Q: The target is the molybdopterin synthase sulfur carrier subunit from an Acidobacteriota bacterium: MPVKVMIPSPLRPYAGKRDSAEFSARTVGEALGHLTTEFAELRKHLFTEDGKLRSFVNVYVNDEDIRYLAKENTPTKDGDTISIIPSIAGGASTGVVSGPGTGRSRRREESLFAACSCKSNWNLKE

The starting binder is a nanobody: DVQLQASGGGSVQAGGSLRLSCVASQNVSNFKTMGWYRQVPGSQRERVALIVKDFIDYAGSVEGRFTISRDNAKNSIYLQMNNLKPEDSAVYYCRAVRGGPYWGQGTQVTVSS

Computed backbone of the complex, before any changes:
Amino acid sequence: MPVKVMIPSPLRPYAGKRDSAEFSARTVGEALGHLTTEFAELRKHLFTEDGKLRSFVNVYVNDEDIRYLAKENTPTKDGDTISIIPSIAGGASTGVVSGPGTGRSRRREESLFAACSCKSNWNLKE
Amino acid sequence: DVQLQASGGGSVQAGGSLRLSCVASQNVSNFKTMGWYRQVPGSQRERVALIVKDFIDYAGSVEGRFTISRDNAKNSIYLQMNNLKPEDSAVYYCRAVRGGPYWGQGTQVTVSS
Repeated sequence: MPVKVMIPSPLRPYAGKRDSAEFSARTVGEALGHLTTEFAELRKHLFTEDGKLRSFVNVYVNDEDIRYLAKENTPTKDGDTISIIPSIAGGASTGVVSGPGTGRSRRREESLFAACSCKSNWNLKE
Repeated sequence: DVQLQASGGGSVQAGGSLRLSCVASQNVSNFKTMGWYRQVPGSQRERVALIVKDFIDYAGSVEGRFTISRDNAKNSIYLQMNNLKPEDSAVYYCRAVRGGPYWGQGTQVTVSS
């Protein structure tokens, strides 16, 4: 079985509206490279112009944050799941969180995302 | 040690609704990742809903029909399933992660046409 990359809903318009894609990959970086090769519009949303992951993009392998592993060099094996998780500013849960569209329920707006132009693309998502 | 108890499954006709519950033995706000998975016989479990901190997402096949929620006061997560289809029939599992993954026992959902 290949590695499965789960695409978060805000990014699906740039990935043919798919919620996931599967690739043969030996590292997280390789899997994300294949993903952005197949869906070129995703590249600017995941990577800076220098080719580094954007600071508000978190990547998990089997529910473990790769920052605490080997980052993009984190090895993958068949059957692993990679999750792309955008950061939501404001961190702490206050009690009840429900979706859809409730990602800002603890805060009145998306001001912590204002430093990144990718946030405006997410607001324009249909 | 963490225990997860899932409930709320049952039989319903297409177009109907069900609400799944998952009660944790510890405060659900302590988990890094929580979600709902489902499995049909002969297939791998698939993730249908996810909460990571305050980020919530769904599989494309259930988006707009399913809603995951968390109630820290009741140590519970829920999956509200509306407009159910026969292809939603599966065993549903809740999952929570802190250090390692914890799974609830499955609860069967059967949707007949």

A: All structures and outcomes here are computed predictions, not measurements, and real binding may differ.

Q: The first round makes I56P in the binder's CDR2 and G99Y in CDR3, numbering sequentially along each chain. The starting design has no reliable placement on the target, so the old contacts are unknown. Do these mutations strengthen binding?

A: No, predicted binding gets weaker, and both are dropped. The variant cannot be placed reliably either, so no contacts explain the loss.

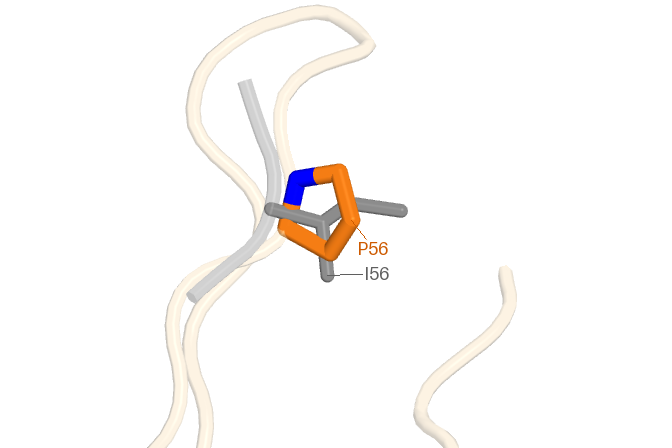
I56P, with the old binder overlaid on the new, the old side chain gray and the new orange; target residues, blue in close-ups, are too distant to appear. Each close-up shows one of several predicted models, with close polar atoms joined by dashes; only those that persist from model to model count as bonds in the text.

Q: Next come N30E in CDR1 and Y58L in CDR2, where neither old residue has a known partner. I'm curious whether they leave the target bound more firmly than the starting design does.

A: No, less firmly in the prediction. The binder's position stays uncertain, and so does the cause.

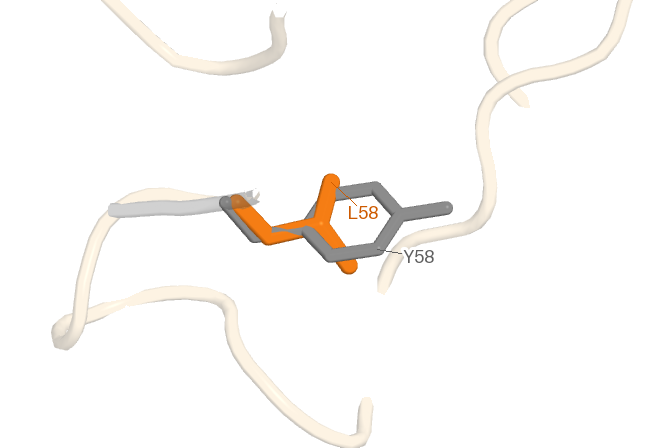
Y58L, with the old binder overlaid on the new and no target residue near enough to draw.

Q: The binder's Leu50, in CDR2, also has no assignable contacts. What does L50F do to target engagement?

A: Probably little, as the prediction is about the same, and leucine stays. Phe50 does rest against the target's Ile85, but that hydrophobic contact apparently isn't enough to help.

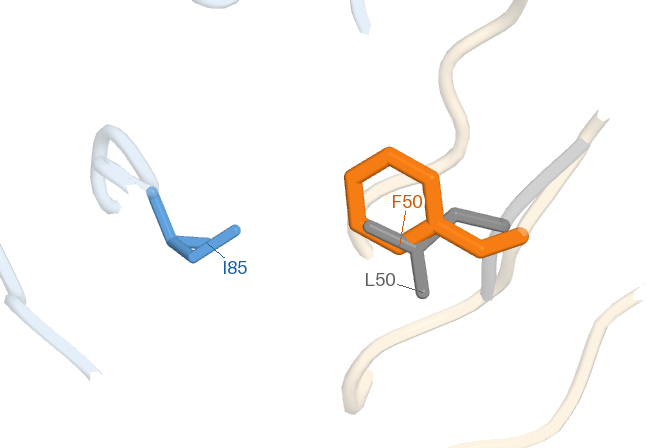
L50F beside the target's Ile85, with the old binder overlaid on the new.

Q: Y58K swaps a CDR2 aromatic ring, its partners unknown, for a flexible, positive side chain. Does it leave binding unchanged?

A: No, predicted binding goes down. Without a dependable complex, there is no telling whether the lost ring or the added charge matters.

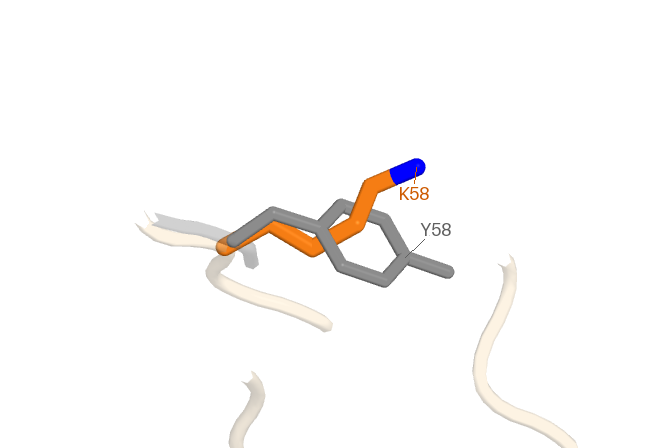
Y58K, with the old binder overlaid on the new and no target residue in drawing range.

Q: I56F and D57E enlarge neighboring CDR2 residues that have no established contacts. Do they strengthen binding?

A: No, modelled binding weakens. The binder still finds no convincing position, which leaves the result unexplained.

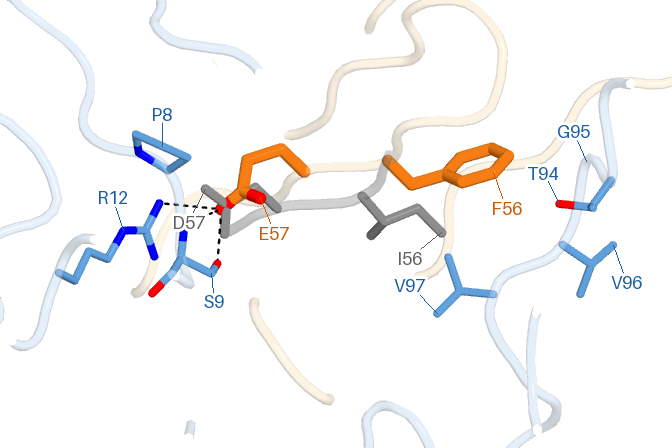
D57E and I56F, with target residues including Pro8, Ser9, Arg12 and Val96.

Q: V52G removes a CDR2 side chain and D54I makes another hydrophobic, again with the old contacts unknown. Is the target held more firmly?

A: No, it is expected to be held less firmly, and there is no trustworthy interface to show why. The starting design remains the best design so far.

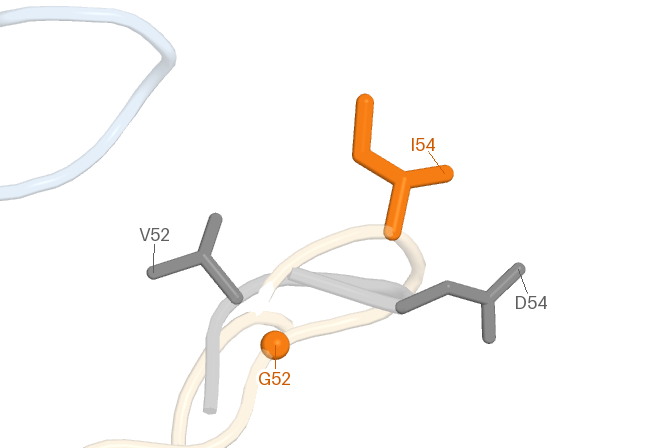
D54I and V52G, with the old binder overlaid on the new and no target residue close enough to show.

Q: This round makes V97H in CDR3, where the valine has no known partner. What consequence do you predict for engagement?

A: Probably stronger engagement, and V97H is carried forward. The binder now has a defined position, with His97 lying against the target's Asp63 and Glu64 and hydrogen bonding to Glu64 and the backbone of Asp63. Histidine likely suits this acidic loop because its ring can donate hydrogen bonds, which valine's side chain cannot.

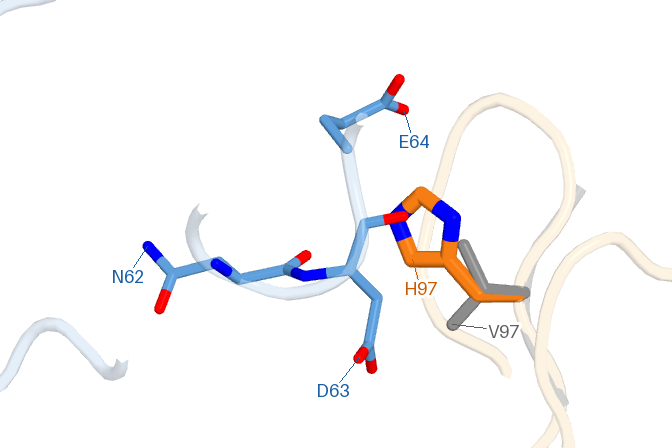
V97H with the target's Asn62, Asp63 and Glu64, the old binder overlaid on the new.

Q: In that design, Thr33 in CDR1 sits against the target's Tyr60 and Asp63, and the binder's Ile56 against the target's Val96. Do T33H and I56R leave binding unchanged?

A: No, predicted binding falls sharply, and the binder loses its defined position. Histidine may be too bulky for threonine's place, but this round cannot separate the two mutations.

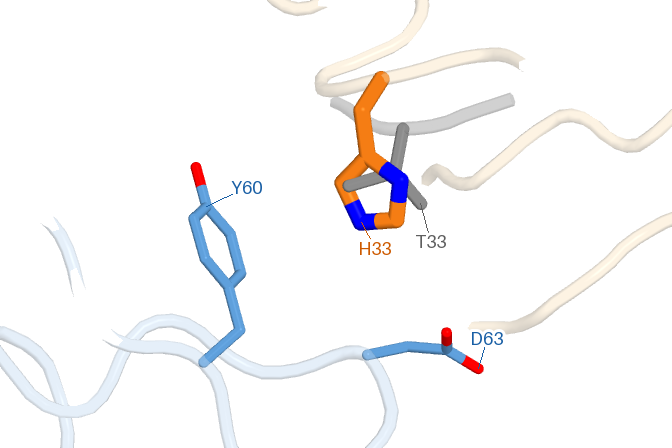
T33H with the target's Tyr60 and Asp63.

Q: The binder's Asp57 contacts the target's Pro8 and Ser9, hydrogen bonds to Ser9's side chain and backbone, and forms a salt bridge with Arg12. Does D57S strengthen binding?

A: No, computed binding gets much weaker, and the complex becomes uncertain. Serine is shorter and neutral, so it cannot supply the salt bridge and probably misses the hydrogen bonds too.

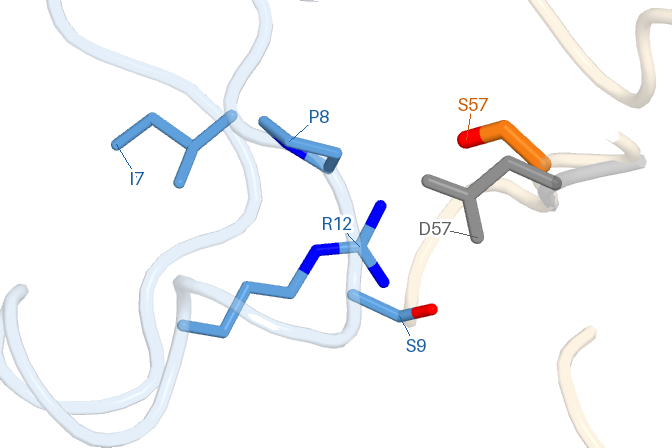
D57S overlaid on the earlier complex, with the target's Ile7, Pro8, Ser9 and Arg12.

Q: D57E keeps the negative charge facing the target's Ser9 and Arg12. Does it hold the target more firmly than the best design so far?

A: No, far less firmly by prediction, again with no reliable placement. Since serine also fails, this site seems to need aspartate's reach as well as its charge. Glutamate's extra carbon may push the carboxylate out of line with its partners.

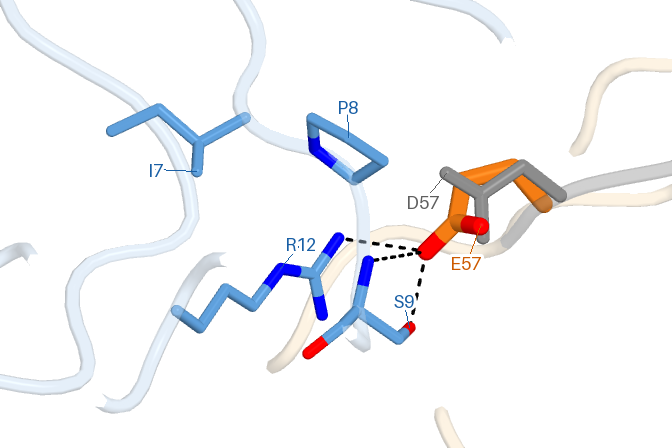
D57E with the target's Ile7, Pro8, Ser9 and Arg12.

Q: Now T33H comes with L50I. The binder's Thr33 meets the target's Tyr60 and Asp63, while Leu50 only grazes the target's Ile85. What happens to engagement?

A: It is predicted to be much weaker, with no settled interface. Histidine at binder position 33 is again a suspect, though the mutations aren't isolated.

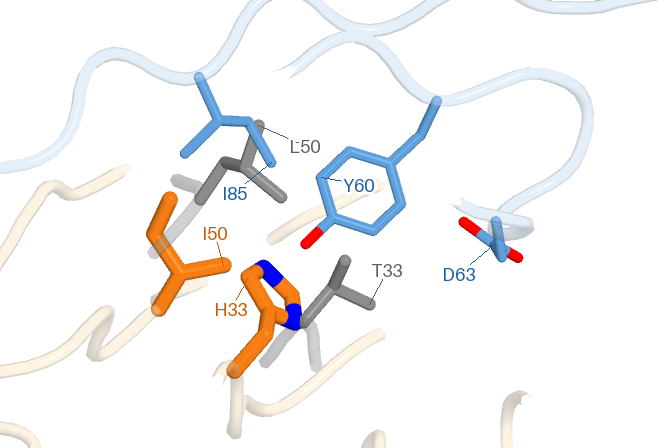
T33H and L50I with the target's Tyr60, Asp63 and Ile85.

Q: The next round pairs T33H, at that same contact, with Y58L. The binder's Tyr58 hydrogen bonds through its backbone to the target's Arg12. Is binding unchanged?

A: No, modelled binding drops steeply, and the binder cannot be placed with confidence. Leucine could make the same backbone bond, so the recurring T33H is the likelier cause.

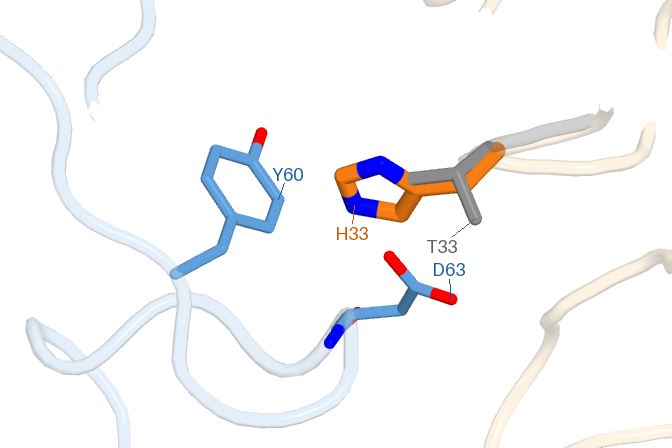
T33H overlaid on the earlier complex, with the target's Tyr60 and Asp63.

Q: Asp54 in CDR2 just brushes the target's Ile88 and Val96. Does D54L strengthen binding?

A: Yes, it strengthens predicted binding and joins V97H. Leu54 settles against the target's Ile88, while the binder shifts and His97 loses its hydrogen bond to the target's Glu64. A nonpolar side chain probably suits this hydrophobic spot better than a charged one that prefers water.

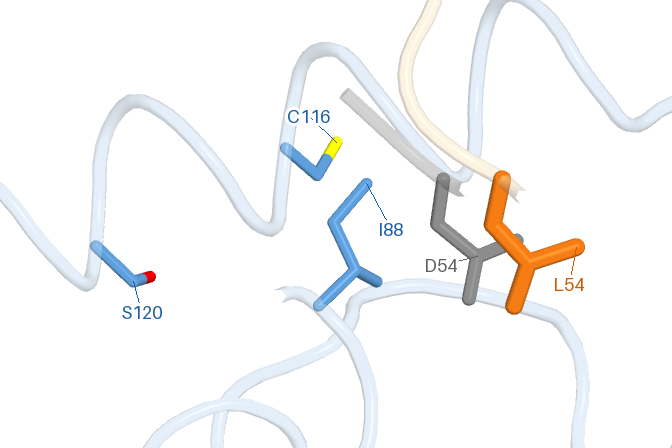
D54L with the target's Ile88, Cys116 and Ser120.

Q: The binder's Ile56 now has no consistent contact, and Tyr58 keeps its backbone bond to the target's Arg12. I wonder whether I56R with Y58L leaves the target bound more firmly.

A: Yes, more firmly in the prediction, and both are kept. Arg56 finds no lasting partner and Leu58 makes the same backbone bond, so the contacts don't explain the gain. Each fares badly alongside T33H, which adds to the suspicion of that histidine.

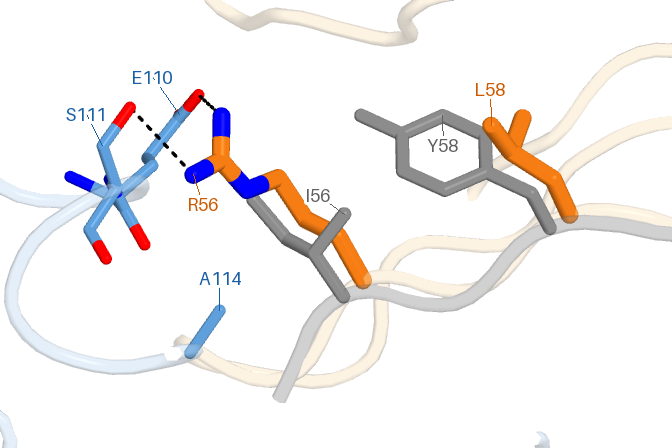
I56R and Y58L with the target's Glu110, Ser111 and Ala114.

Q: The binder's Leu54 now lies against the target's Ile88 and Glu109, while Arg56 remains unpaired. What do you expect L54V and R56Y to do to engagement?

A: Much weaker engagement is predicted, with no dependable complex, so neither is kept. Valine may be too short to reach Ile88, or losing the arginine may matter in a way the contacts don't show.

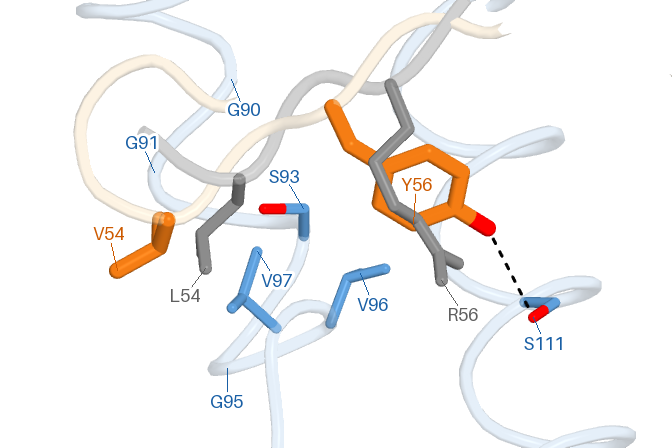
L54V and R56Y, with target residues including Gly90, Ser93, Val96 and Ser111.

Q: Lys32 in CDR1 has no persistent contact, and Leu50 in CDR2 only skims the target's Ile85. Do K32S and L50I leave binding unchanged?

A: No, computed binding goes up, and both enter the best design so far. Ser32 and Ile50 each lightly touch the target's Asp63, and the binder's Thr33 gains a hydrogen bond to it. The pair may help by seating Thr33 better, though neither can take the credit alone.

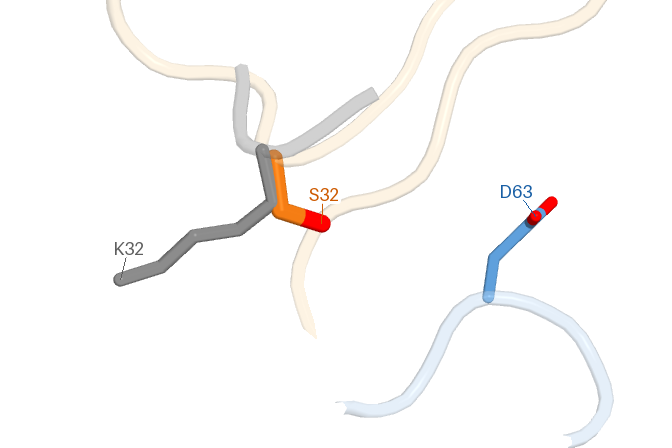
K32S with the target's Asp63.

Q: T33H and L54D replace that threonine, which also rests on the target's Tyr60, and the leucine against the target's Ile88. Do they strengthen binding?

A: No, predicted binding gets weaker. His33 still touches the target's Tyr60 and Asp63 but lacks the hydrogen bond, and Asp54 puts a charge against Ile88. The binder's Val52 also loses contact with Tyr60, although His97 gains a bond to Asp63's backbone. Either mutation could contribute, given the earlier rounds.

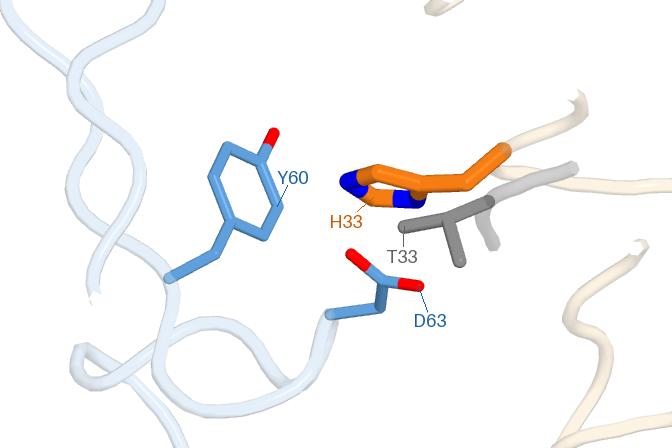
T33H beside the target's Tyr60 and Asp63.

Q: In the best design so far, His97 contacts the target's Asp63 and Glu64 and again hydrogen bonds to Glu64, which the binder's Gly99 grazes. Do H97V and G99Y hold the target more firmly?

A: No, far less firmly as modelled. Val97 reaches only the target's Asp63, Tyr99 has no stable partner, and Thr33 loses its hydrogen bond to Asp63. The hold on the acidic loop appears to loosen.

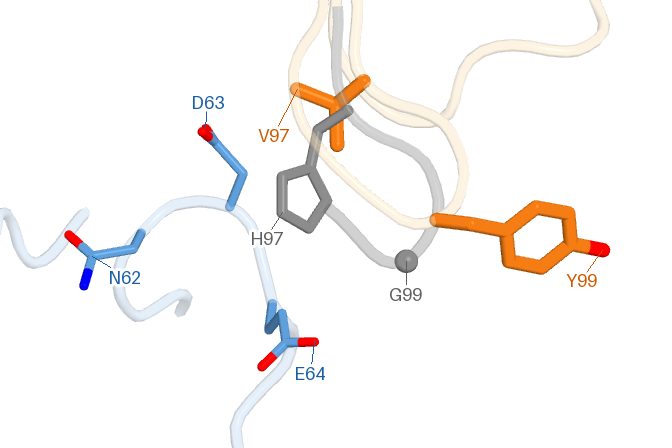
H97V and G99Y with the target's Asn62, Asp63 and Glu64.

Q: H97V alone removes that same histidine from the target's Asp63 and Glu64. What is the consequence for engagement?

A: It is expected to be much weaker. Val97 touches only the target's Asp63, the binder shifts, and Thr33 loses both its bond and its packing with Asp63. Losing histidine is thus enough for a large decline, perhaps because it also steadies CDR1 against this loop.

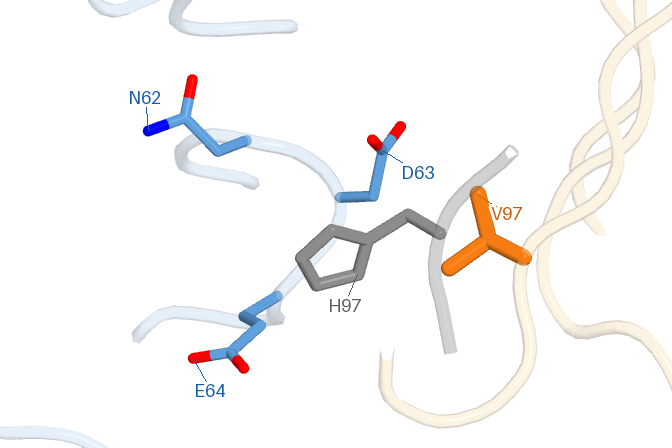
H97V with the target's Asn62, Asp63 and Glu64.

Q: Which design is best overall?

A: The one carrying K32S, L50I, D54L, I56R, Y58L and V97H, which has a confidently modelled interface and is predicted to bind far better than the start: DVQLQASGGGSVQAGGSLRLSCVASQNVSNFSTMGWYRQVPGSQRERVAIIVKLFRDLAGSVEGRFTISRDNAKNSIYLQMNNLKPEDSAVYYCRAHRGGPYWGQGTQVTVSS

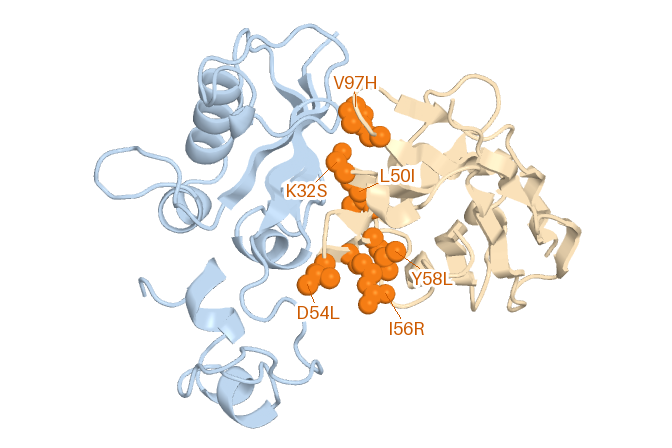
The final complex, with the target pale blue, the binder pale orange and side chains that differ from the start as orange spheres.

Q: What does this target want from a binder?

A: The predictions favor hydrogen bond donors and positive charge at the target's Asp63 and Glu64. The binder supplies His97, a compact Thr33, and Arg95, which forms a salt bridge with Asp63. At the target's Ser9 and Arg12, they favor aspartate at binder position 57, with Leu58's backbone and the framework's Glu63 also engaging Arg12.

They also favor nonpolar cover for the target's hydrophobic surface. The binder's Leu54 meets the target's Ile88, Val52 meets Tyr60 and Ile85, and Phe55 spans Pro8, Ile85, Pro86 and Ile88. The roles of the binder's Phe55, Glu63 and Arg95 rest on modelled contacts alone, and the gains at positions 32, 50, 56 and 58 come only in pairs.

In the binder, the predictions argue against valine at 97, serine or glutamate at 57, aspartate at 54 and, though it is never tried alone, histidine at 33.